Researcher: The target is an archaeal HTH arsR-type domain-containing protein.

Target sequence: MAIIGSAKKELLEAIGREPSHGYELSERVGISKSSVYDHLGDLFESDLVKFKKRGRRKVYELTDKGEKLLEALE

Starting nanobody, numbered sequentially like the target: EVQLVESGGGLVQPGGSLRLSCVGSGRVISDSAMGWYRQAPGQEPEFLARILKFGLTFYADSVKGRFTISRDLAKSTVYLQMDYLKPEDTAVYYCNAGWIKGEGDAWGQGTQVTVSS

Predicted starting complex, target first:
Amino acid sequence: MAIIGSAKKELLEAIGREPSHGYELSERVGISKSSVYDHLGDLFESDLVKFKKRGRRKVYELTDKGEKLLEALE
Amino acid sequence: EVQLVESGGGLVQPGGSLRLSCVGSGRVISDSAMGWYRQAPGQEPEFLARILKFGLTFYADSVKGRFTISRDLAKSTVYLQMDYLKPEDTAVYYCNAGWIKGEGDAWGQGTQVTVSS
Repeated sequence: MAIIGSAKKELLEAIGREPSHGYELSERVGISKSSVYDHLGDLFESDLVKFKKRGRRKVYELTDKGEKLLEALE
Repeated sequence: EVQLVESGGGLVQPGGSLRLSCVGSGRVISDSAMGWYRQAPGQEPEFLARILKFGLTFYADSVKGRFTISRDLAKSTVYLQMDYLKPEDTAVYYCNAGWIKGEGDAWGQGTQVTVSS
């Protein structure tokens, strides 16, 4: 089981609760916008989140792997 | 084409219970994250509960402990059990398949819940 930092875990929880734009996640989790985008990049590369474009915005959601990891951490 | 149909709304006394149902077409219930939202007149839609593809659930703080989301895959149905209802719970309740409210995902037409003595 990979160890995940609290910021990344909070982001996974926030995304699981409601798929979100990066800027919304910054406010919901209380982390700077630049840090959120760095974490989202790491989560994306680890196949824990994915995104869809809705208009000009990216909306992040959990992958199947992301949901299973979050379930194991709960 | 995804179709979602809510039912089970109605008039109920404070402290009462209702169970809402959302029947989904095809495999939408098994293949999607499913959610419940509500909207009172003049208010923004409020997230209530979500059940993810593998069964992980989330609840808004305002309803945690009173509302329970569940599903029956054989009946292609998602449920919202609502207990200890309060007048503040009066709203139109919507089922959602997908990710973000109001954008491109499937929504039902809603079912009215009225909590009044």

Modeller: All structures and effects on binding here are computed, so they are informed guesses rather than measurements.

Researcher: Could phenylalanine in place of the binder's Lys53, with glutamine in place of Tyr59, boost binding?

Modeller: No, predicted binding falls sharply. In CDR2, Lys53 forms a salt bridge with the target's Asp64, and Tyr59's backbone hydrogen-bonds to the target's Arg17. The mutant has no reliable pose. Phenylalanine cannot keep the charge pair, but either swap could be responsible.

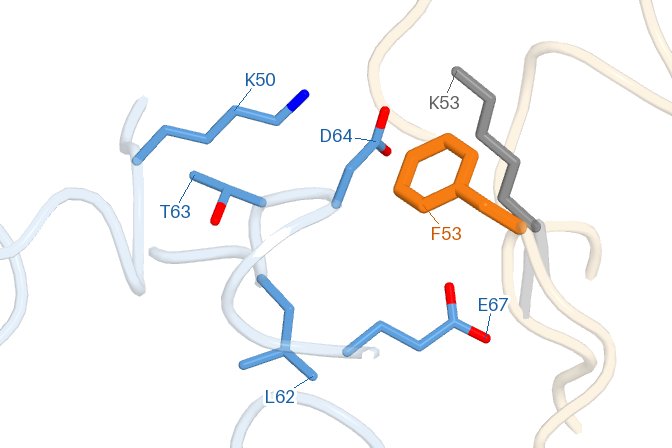
Phenylalanine in place of Lys53 near Asp64 and Glu67, with the old side chain gray, the new one orange and target residues blue. Only one of the repeated predictions is pictured each time, with dashes for its possible hydrogen bonds; some don't hold up in repeat predictions, and the text doesn't count them.

Researcher: Is arginine in place of Leu52 expected to increase affinity?

Modeller: Yes, an increase is expected. Leucine in this CDR2 position only rests against the target's Glu67. Arginine keeps that contact, reaches the target's Leu62, hydrogen-bonds to the backbone of its Gly16 and forms a salt bridge with its Glu61. A long, positive side chain seems to suit this acidic spot. Elsewhere, the binder's Tyr37 gains a hydrogen bond to the target's Glu18, while the binder's Asp105 loses its salt bridge to the target's Arg54. This mutant becomes the working design.

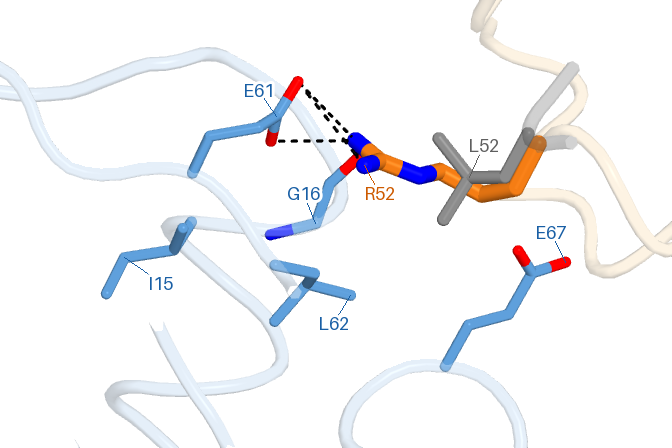
Arginine in place of Leu52, with the target's Gly16, Glu61, Leu62 and Glu67.

Researcher: Suppose we have arginine in place of Lys53 and glutamine in place of Phe58. Would it be a poorer binder?

Modeller: Yes, a far poorer one is predicted, with no dependable placement on the target. Arginine preserves the charge facing the target's Asp64, but glutamine removes a CDR2 ring that lies against the target's Glu13, Gly16, Arg17 and Leu70. Losing that ring may matter, though the swaps cannot be separated.

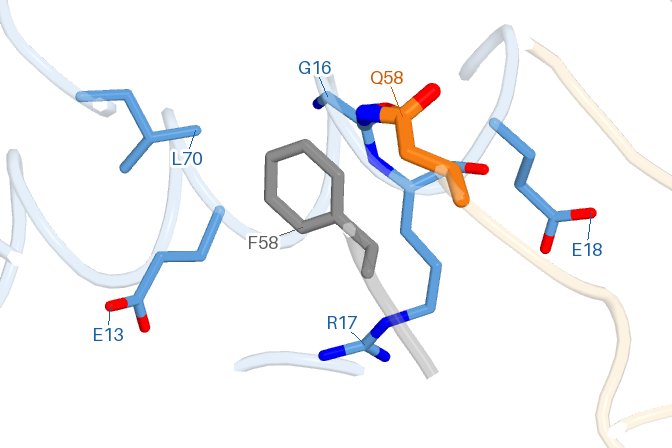
Glutamine in place of Phe58, with the target's Glu13, Gly16, Arg17 and Leu70.

Researcher: Could tryptophan in place of Gly98 and aspartate in place of Glu103 strengthen binding?

Modeller: Yes, the prediction improves, and both CDR3 swaps join the working design. Gly98 has no consistent contact, whereas tryptophan settles against the target's Pro19. Glu103 grazes the target's Lys52, and aspartate grazes both that lysine and the target's Arg54. Aromatic rings often stack well on proline, which is a plausible explanation, but neither swap is tested alone.

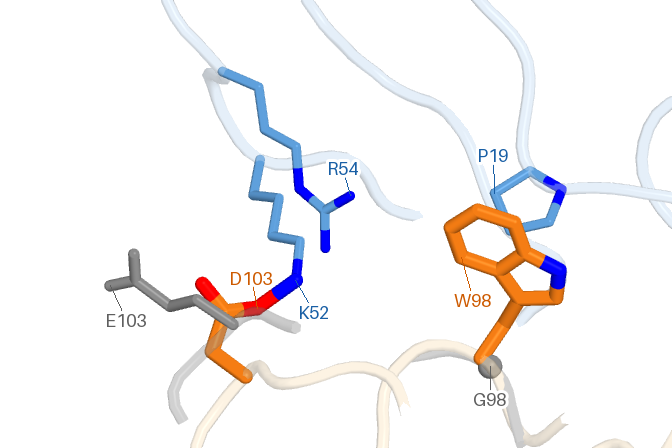
Tryptophan in place of Gly98 and aspartate in place of Glu103, with the target's Pro19, Lys52 and Arg54.

Researcher: Is glutamate in place of the binder's Arg50 expected to raise affinity?

Modeller: No, a large decrease is expected. Arg50, in CDR2, lies along the target's Arg17 and hydrogen-bonds to its backbone, while the mutant finds no convincing pose. Glutamate cannot donate that bond, and it probably brings negative charge too near the target's Glu18.

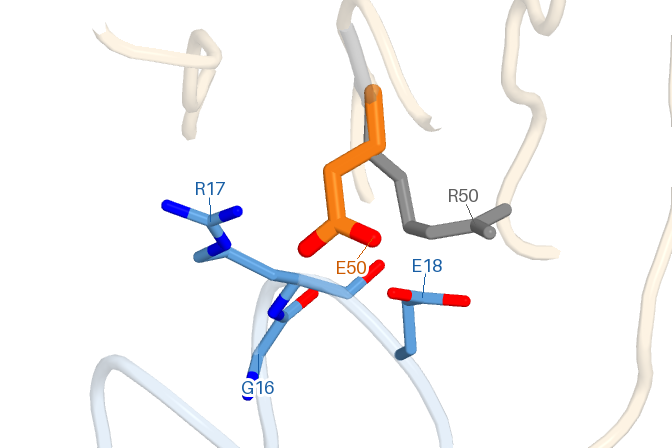
Glutamate in place of Arg50, overlaid on the earlier pose beside the target's Gly16, Arg17 and Glu18.

Researcher: With tyrosine in place of Arg50 and leucine in place of Trp98, would the binder be poorer?

Modeller: Yes, much poorer in the prediction, and its position becomes uncertain. Tyrosine may lack the flexibility to reproduce arginine's bond to the target's Arg17, and leucine offers the target's Pro19 no ring. Either loss could contribute.

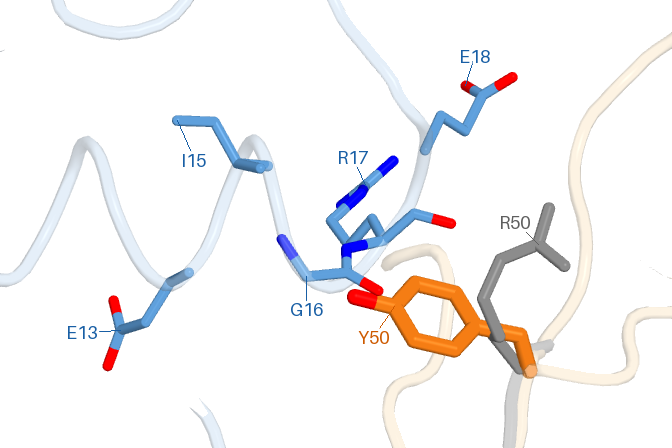
Tyrosine in place of Arg50, overlaid on the earlier pose near the target's Gly16, Arg17 and Glu18.

Researcher: Could serine in place of Leu56 boost binding?

Modeller: No, modelled binding drops steeply, and no trustworthy pose remains. Leu56, in CDR2, leans on Glu67, Leu70 and Glu71 along a target helix. Serine could still offer the backbone hydrogen bond to Glu67, but is probably too small and polar to cover that surface.

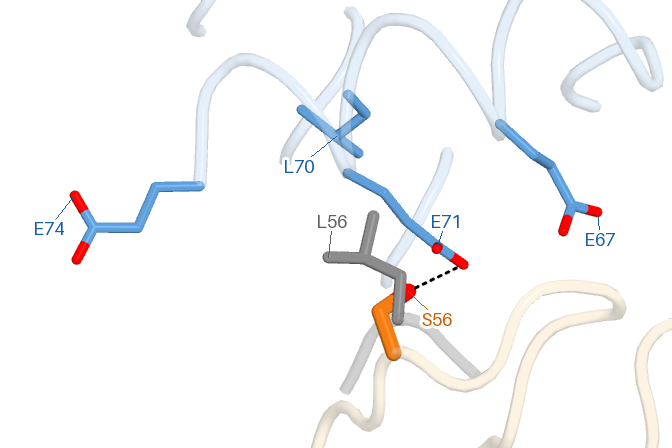
Serine in place of Leu56, with the target's Glu67, Leu70, Glu71 and Glu74.

Researcher: Should we expect higher affinity from glutamate in place of Ala33 and lysine in place of Arg52?

Modeller: No, much lower affinity is expected, with no clear binding arrangement. Ala33, in CDR1, just brushes the target's Glu61, so glutamate would put like charges together. Lysine stays positive but lacks arginine's reach and broad hydrogen-bonding tip. The pair does not show whether lysine alone would be tolerated.

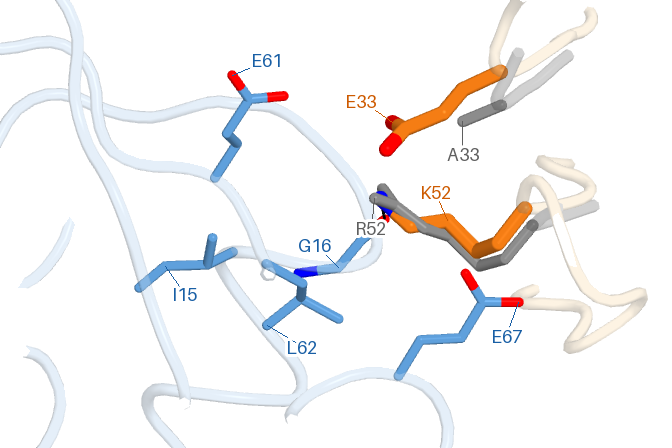
Lysine in place of Arg52 and glutamate in place of Ala33, near the target's Gly16, Glu61 and Glu67.

Researcher: Suppose there is only serine in place of Arg52. Would binding suffer?

Modeller: Yes, severely, according to the prediction, which cannot place this mutant with confidence. Serine is short and neutral, so it presumably cannot link the target's Gly16 and Glu61 as arginine does.

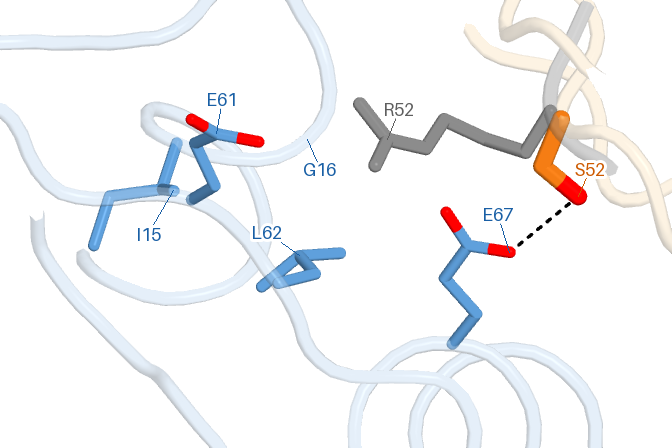
Serine in place of Arg52, with the target's Gly16, Glu61, Leu62 and Glu67.

Researcher: Could isoleucine in place of the binder's Phe54 improve binding?

Modeller: No, predicted binding is far weaker, and the pose is unreliable. This CDR2 ring spreads over the target's Asp64, Glu67 and Lys68, while its backbone hydrogen-bonds to Glu67. Isoleucine is hydrophobic too, so the flat shape may be what this helix face needs.

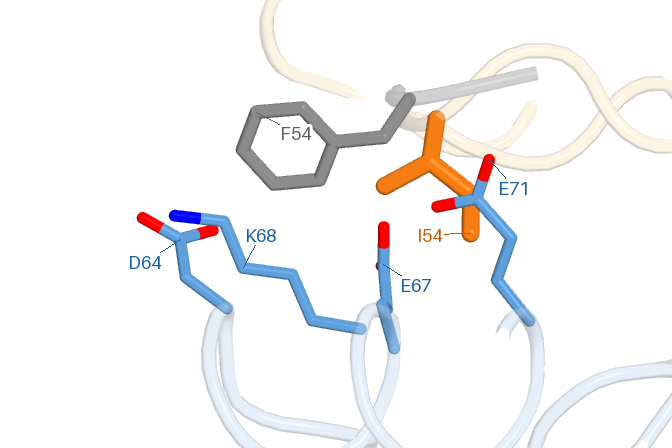
Isoleucine in place of Phe54, with the target's Asp64, Glu67, Lys68 and Glu71.

Researcher: Is lysine in place of Trp98 expected to increase affinity?

Modeller: No, a large decrease is expected. Lysine still touches the target's Pro19, but the binder's Lys53 and Leu56 lose their backbone hydrogen bonds to the target's Glu67, and the binder's Trp99 leaves the target's Lys50. The bulky ring may help steady the whole nanobody in a way a flexible, charged chain does not.

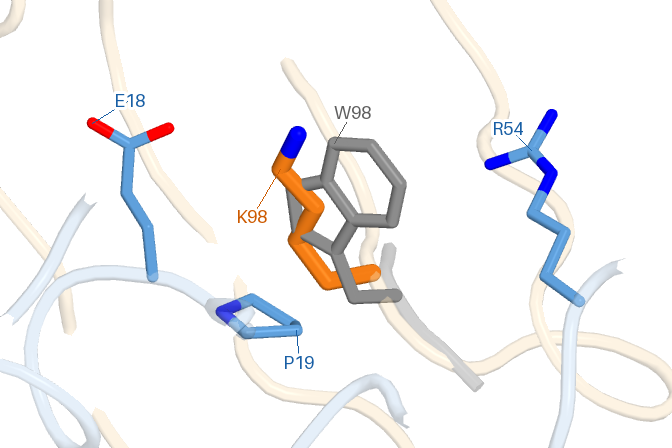
Lysine in place of Trp98, with the target's Glu18, Pro19 and Arg54.

Researcher: Suppose we have leucine in place of Arg50 and proline in place of Asp103. Is that a poorer binder?

Modeller: Yes, far poorer as modelled, with no settled pose. Leucine's side chain cannot hydrogen-bond to the target's Arg17. Proline removes a negative charge near the target's Lys52 and Arg54 and may constrain CDR3. The result fits a need for Arg50 without isolating it.

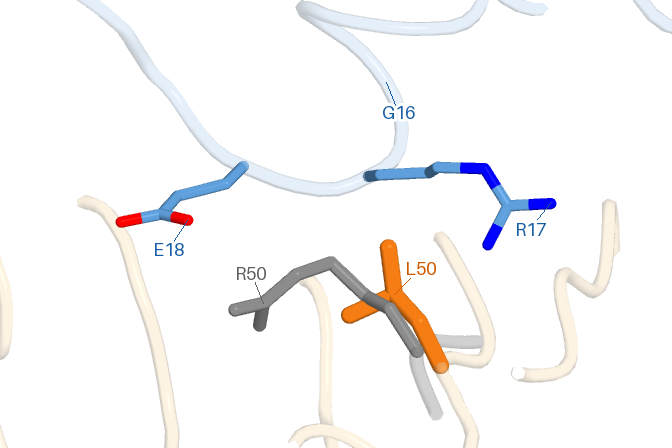
Leucine in place of Arg50, with the target's Gly16, Arg17 and Glu18.

Researcher: Could glutamate in place of Asp105 boost binding?

Modeller: No, predicted binding stays about level, so the working design keeps aspartate. By now this CDR3 residue has recovered its salt bridge to the target's Arg54. Glutamate makes no lasting contact, and the binder's Trp99 loses touch with the target's Lys50, Phe51 and Lys52. The contacts do not explain why those losses cost so little.

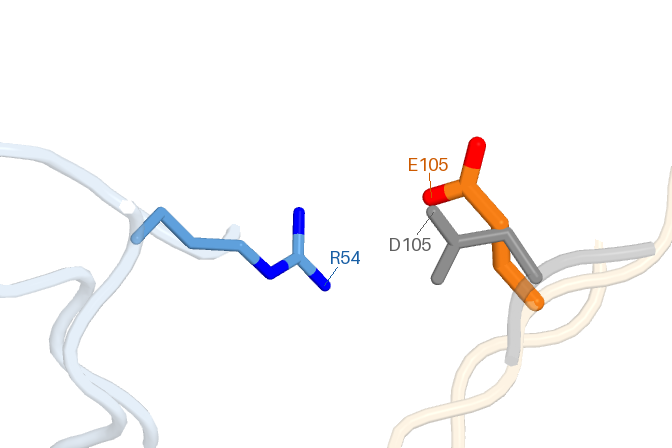
Glutamate in place of Asp105, beside the target's Arg54.

Researcher: Is alanine in place of Arg52 expected to raise affinity?

Modeller: No, a steep decline is expected. Alanine retains contact with the target's Glu67 but not its Gly16, Glu61 or Leu62. The binder's Arg50 and Phe58 also lose some packing. Its Trp99 gains a hydrogen bond to the target's Glu61, apparently too little to compensate.

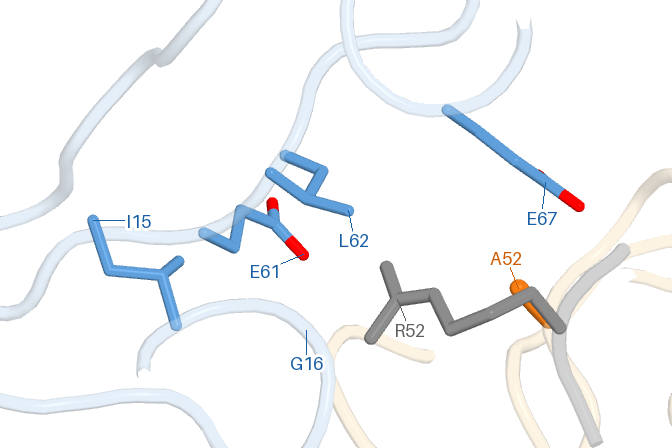
Alanine in place of Arg52, with the target's Gly16, Glu61, Leu62 and Glu67.

Researcher: Would leucine in place of Arg52, with aspartate in place of Lys53, make a poorer binder?

Modeller: Yes, the predicted loss is large, and no credible pose emerges. Returning to leucine gives up the salt bridge to the target's Glu61, while aspartate sets a negative charge opposite the target's Asp64. Both plausibly hurt against such an acidic surface.

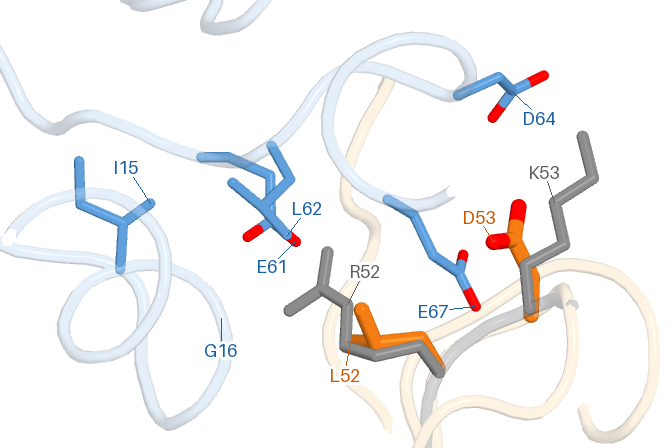
Leucine in place of Arg52 and aspartate in place of Lys53, overlaid on the earlier pose near the target's Glu61, Asp64 and Glu67.

Researcher: Could leucine in place of Lys53 help binding on its own?

Modeller: No, predicted binding weakens, though less drastically. Leucine keeps the backbone hydrogen bond to the target's Glu67 but loses the packing and salt bridge with its Asp64. That suggests the lysine adds strength without being essential for docking.

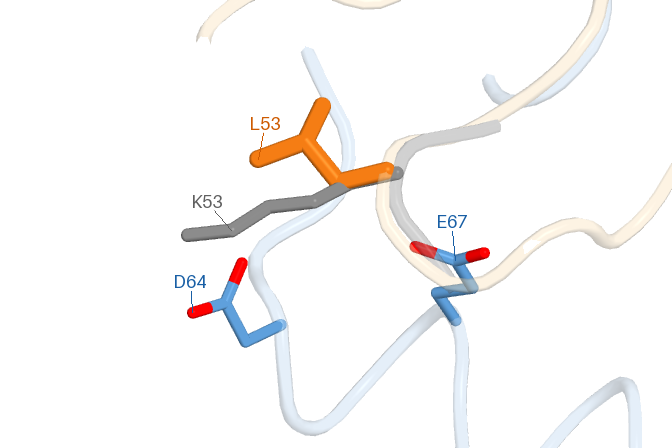
Leucine in place of Lys53, with the target's Asp64 and Glu67.

Researcher: Is glycine in place of Arg52 expected to increase affinity?

Modeller: No, a major decrease is expected, and the placement becomes doubtful. Glycine has no side chain to reach the target's Gly16, Glu61 or Leu62, and it may also loosen CDR2. Like serine and alanine, it points to a need for length and charge here.

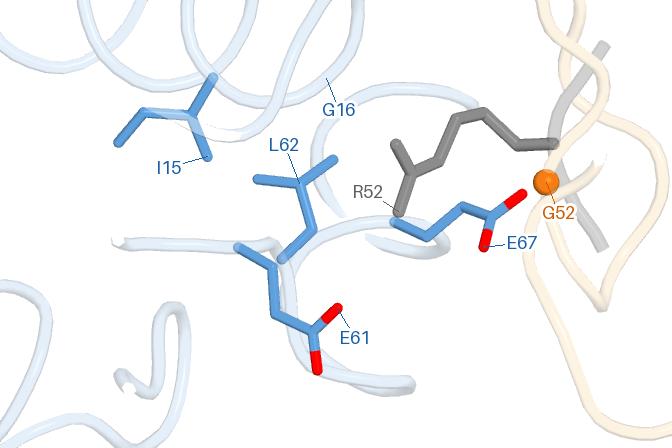
Glycine in place of Arg52, with the target's Gly16, Glu61, Leu62 and Glu67.

Researcher: Suppose we have asparagine in place of Lys53 and leucine in place of Phe58. Would binding be poorer?

Modeller: Yes, it is predicted to be much poorer, with no firm pose. Asparagine cannot form the salt bridge to the target's Asp64, and leucine offers less surface to its Gly16, Arg17 and Leu70. Since leucine at 53 loses that bridge and still docks, the missing ring may add to the damage, though this remains an inference.

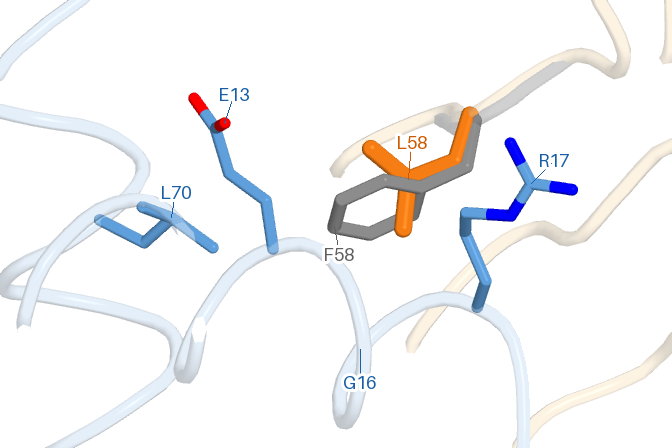
Leucine in place of Phe58, overlaid on the earlier pose with the target's Glu13, Gly16, Arg17 and Leu70.

Researcher: Could valine in place of Ile100 boost binding?

Modeller: Yes, predicted binding improves, and valine enters the working design. Neither side chain at this CDR3 position keeps contact with the target. The binder's Asp103 gains a backbone hydrogen bond to the target's Arg54, while the binder's Phe47 loses contact with the target's Glu18. The smaller residue may let the loop settle differently, but direct contacts do not explain the gain.

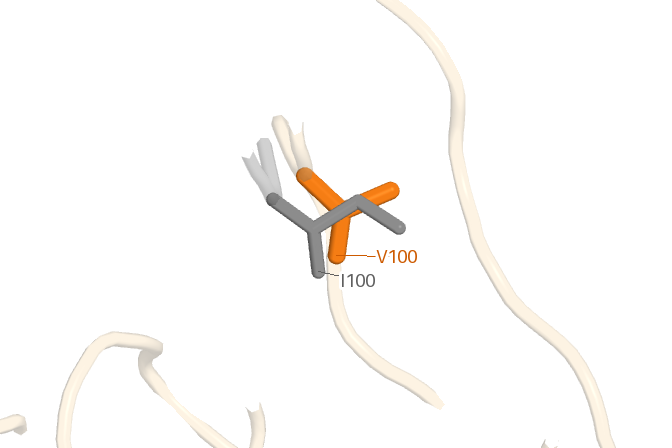
Valine in place of Ile100, with no target residue close enough to be drawn.

Researcher: Which design comes out best overall?

Modeller: The one with arginine in place of Leu52, tryptophan in place of Gly98, valine in place of Ile100 and aspartate in place of Glu103. It is predicted to bind far better than the starting nanobody, with moderate confidence in its interface.

Final sequence: EVQLVESGGGLVQPGGSLRLSCVGSGRVISDSAMGWYRQAPGQEPEFLARIRKFGLTFYADSVKGRFTISRDLAKSTVYLQMDYLKPEDTAVYYCNAWWVKGDGDAWGQGTQVTVSS

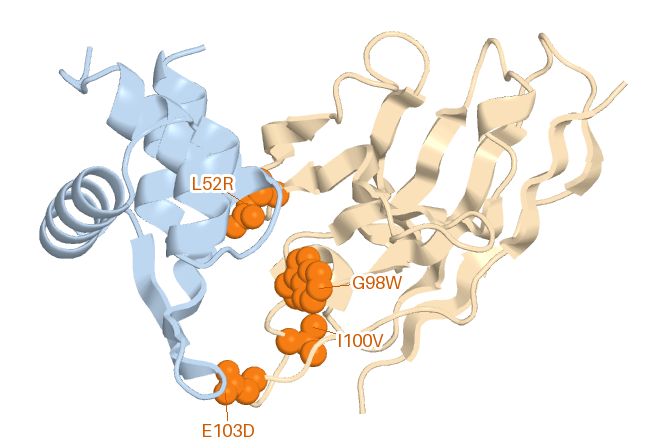
The whole final complex, with the target pale blue, the binder pale orange and the side chains that differ from the start as orange spheres.

Researcher: So what does this target want from a binder?

Modeller: The predictions favor a CDR2 with long, positive side chains. Arg50 bonds to the backbone of the target's Arg17, Arg52 links the target's Gly16 and Glu61, and Lys53 pairs with the target's Asp64. Around them, the predictions favor a ring at 54 and a sizeable hydrophobic residue at 56 against the target helix carrying Glu67, and probably a ring at 58 over the target's Gly16 and Arg17.

In CDR3, they favor tryptophan at 98 against the target's Pro19, and valine over isoleucine at 100. The neighboring Trp99 makes broad contact but is never varied. Asp103 and Asp105 complement the target's Lys52 and Arg54, although the salt bridge from 105 appears dispensable.

On the binder, the predictions argue against shrinking Arg52, putting acidic residues at 50 or probably 53, and trading Phe54, Leu56 or Trp98 for smaller side chains.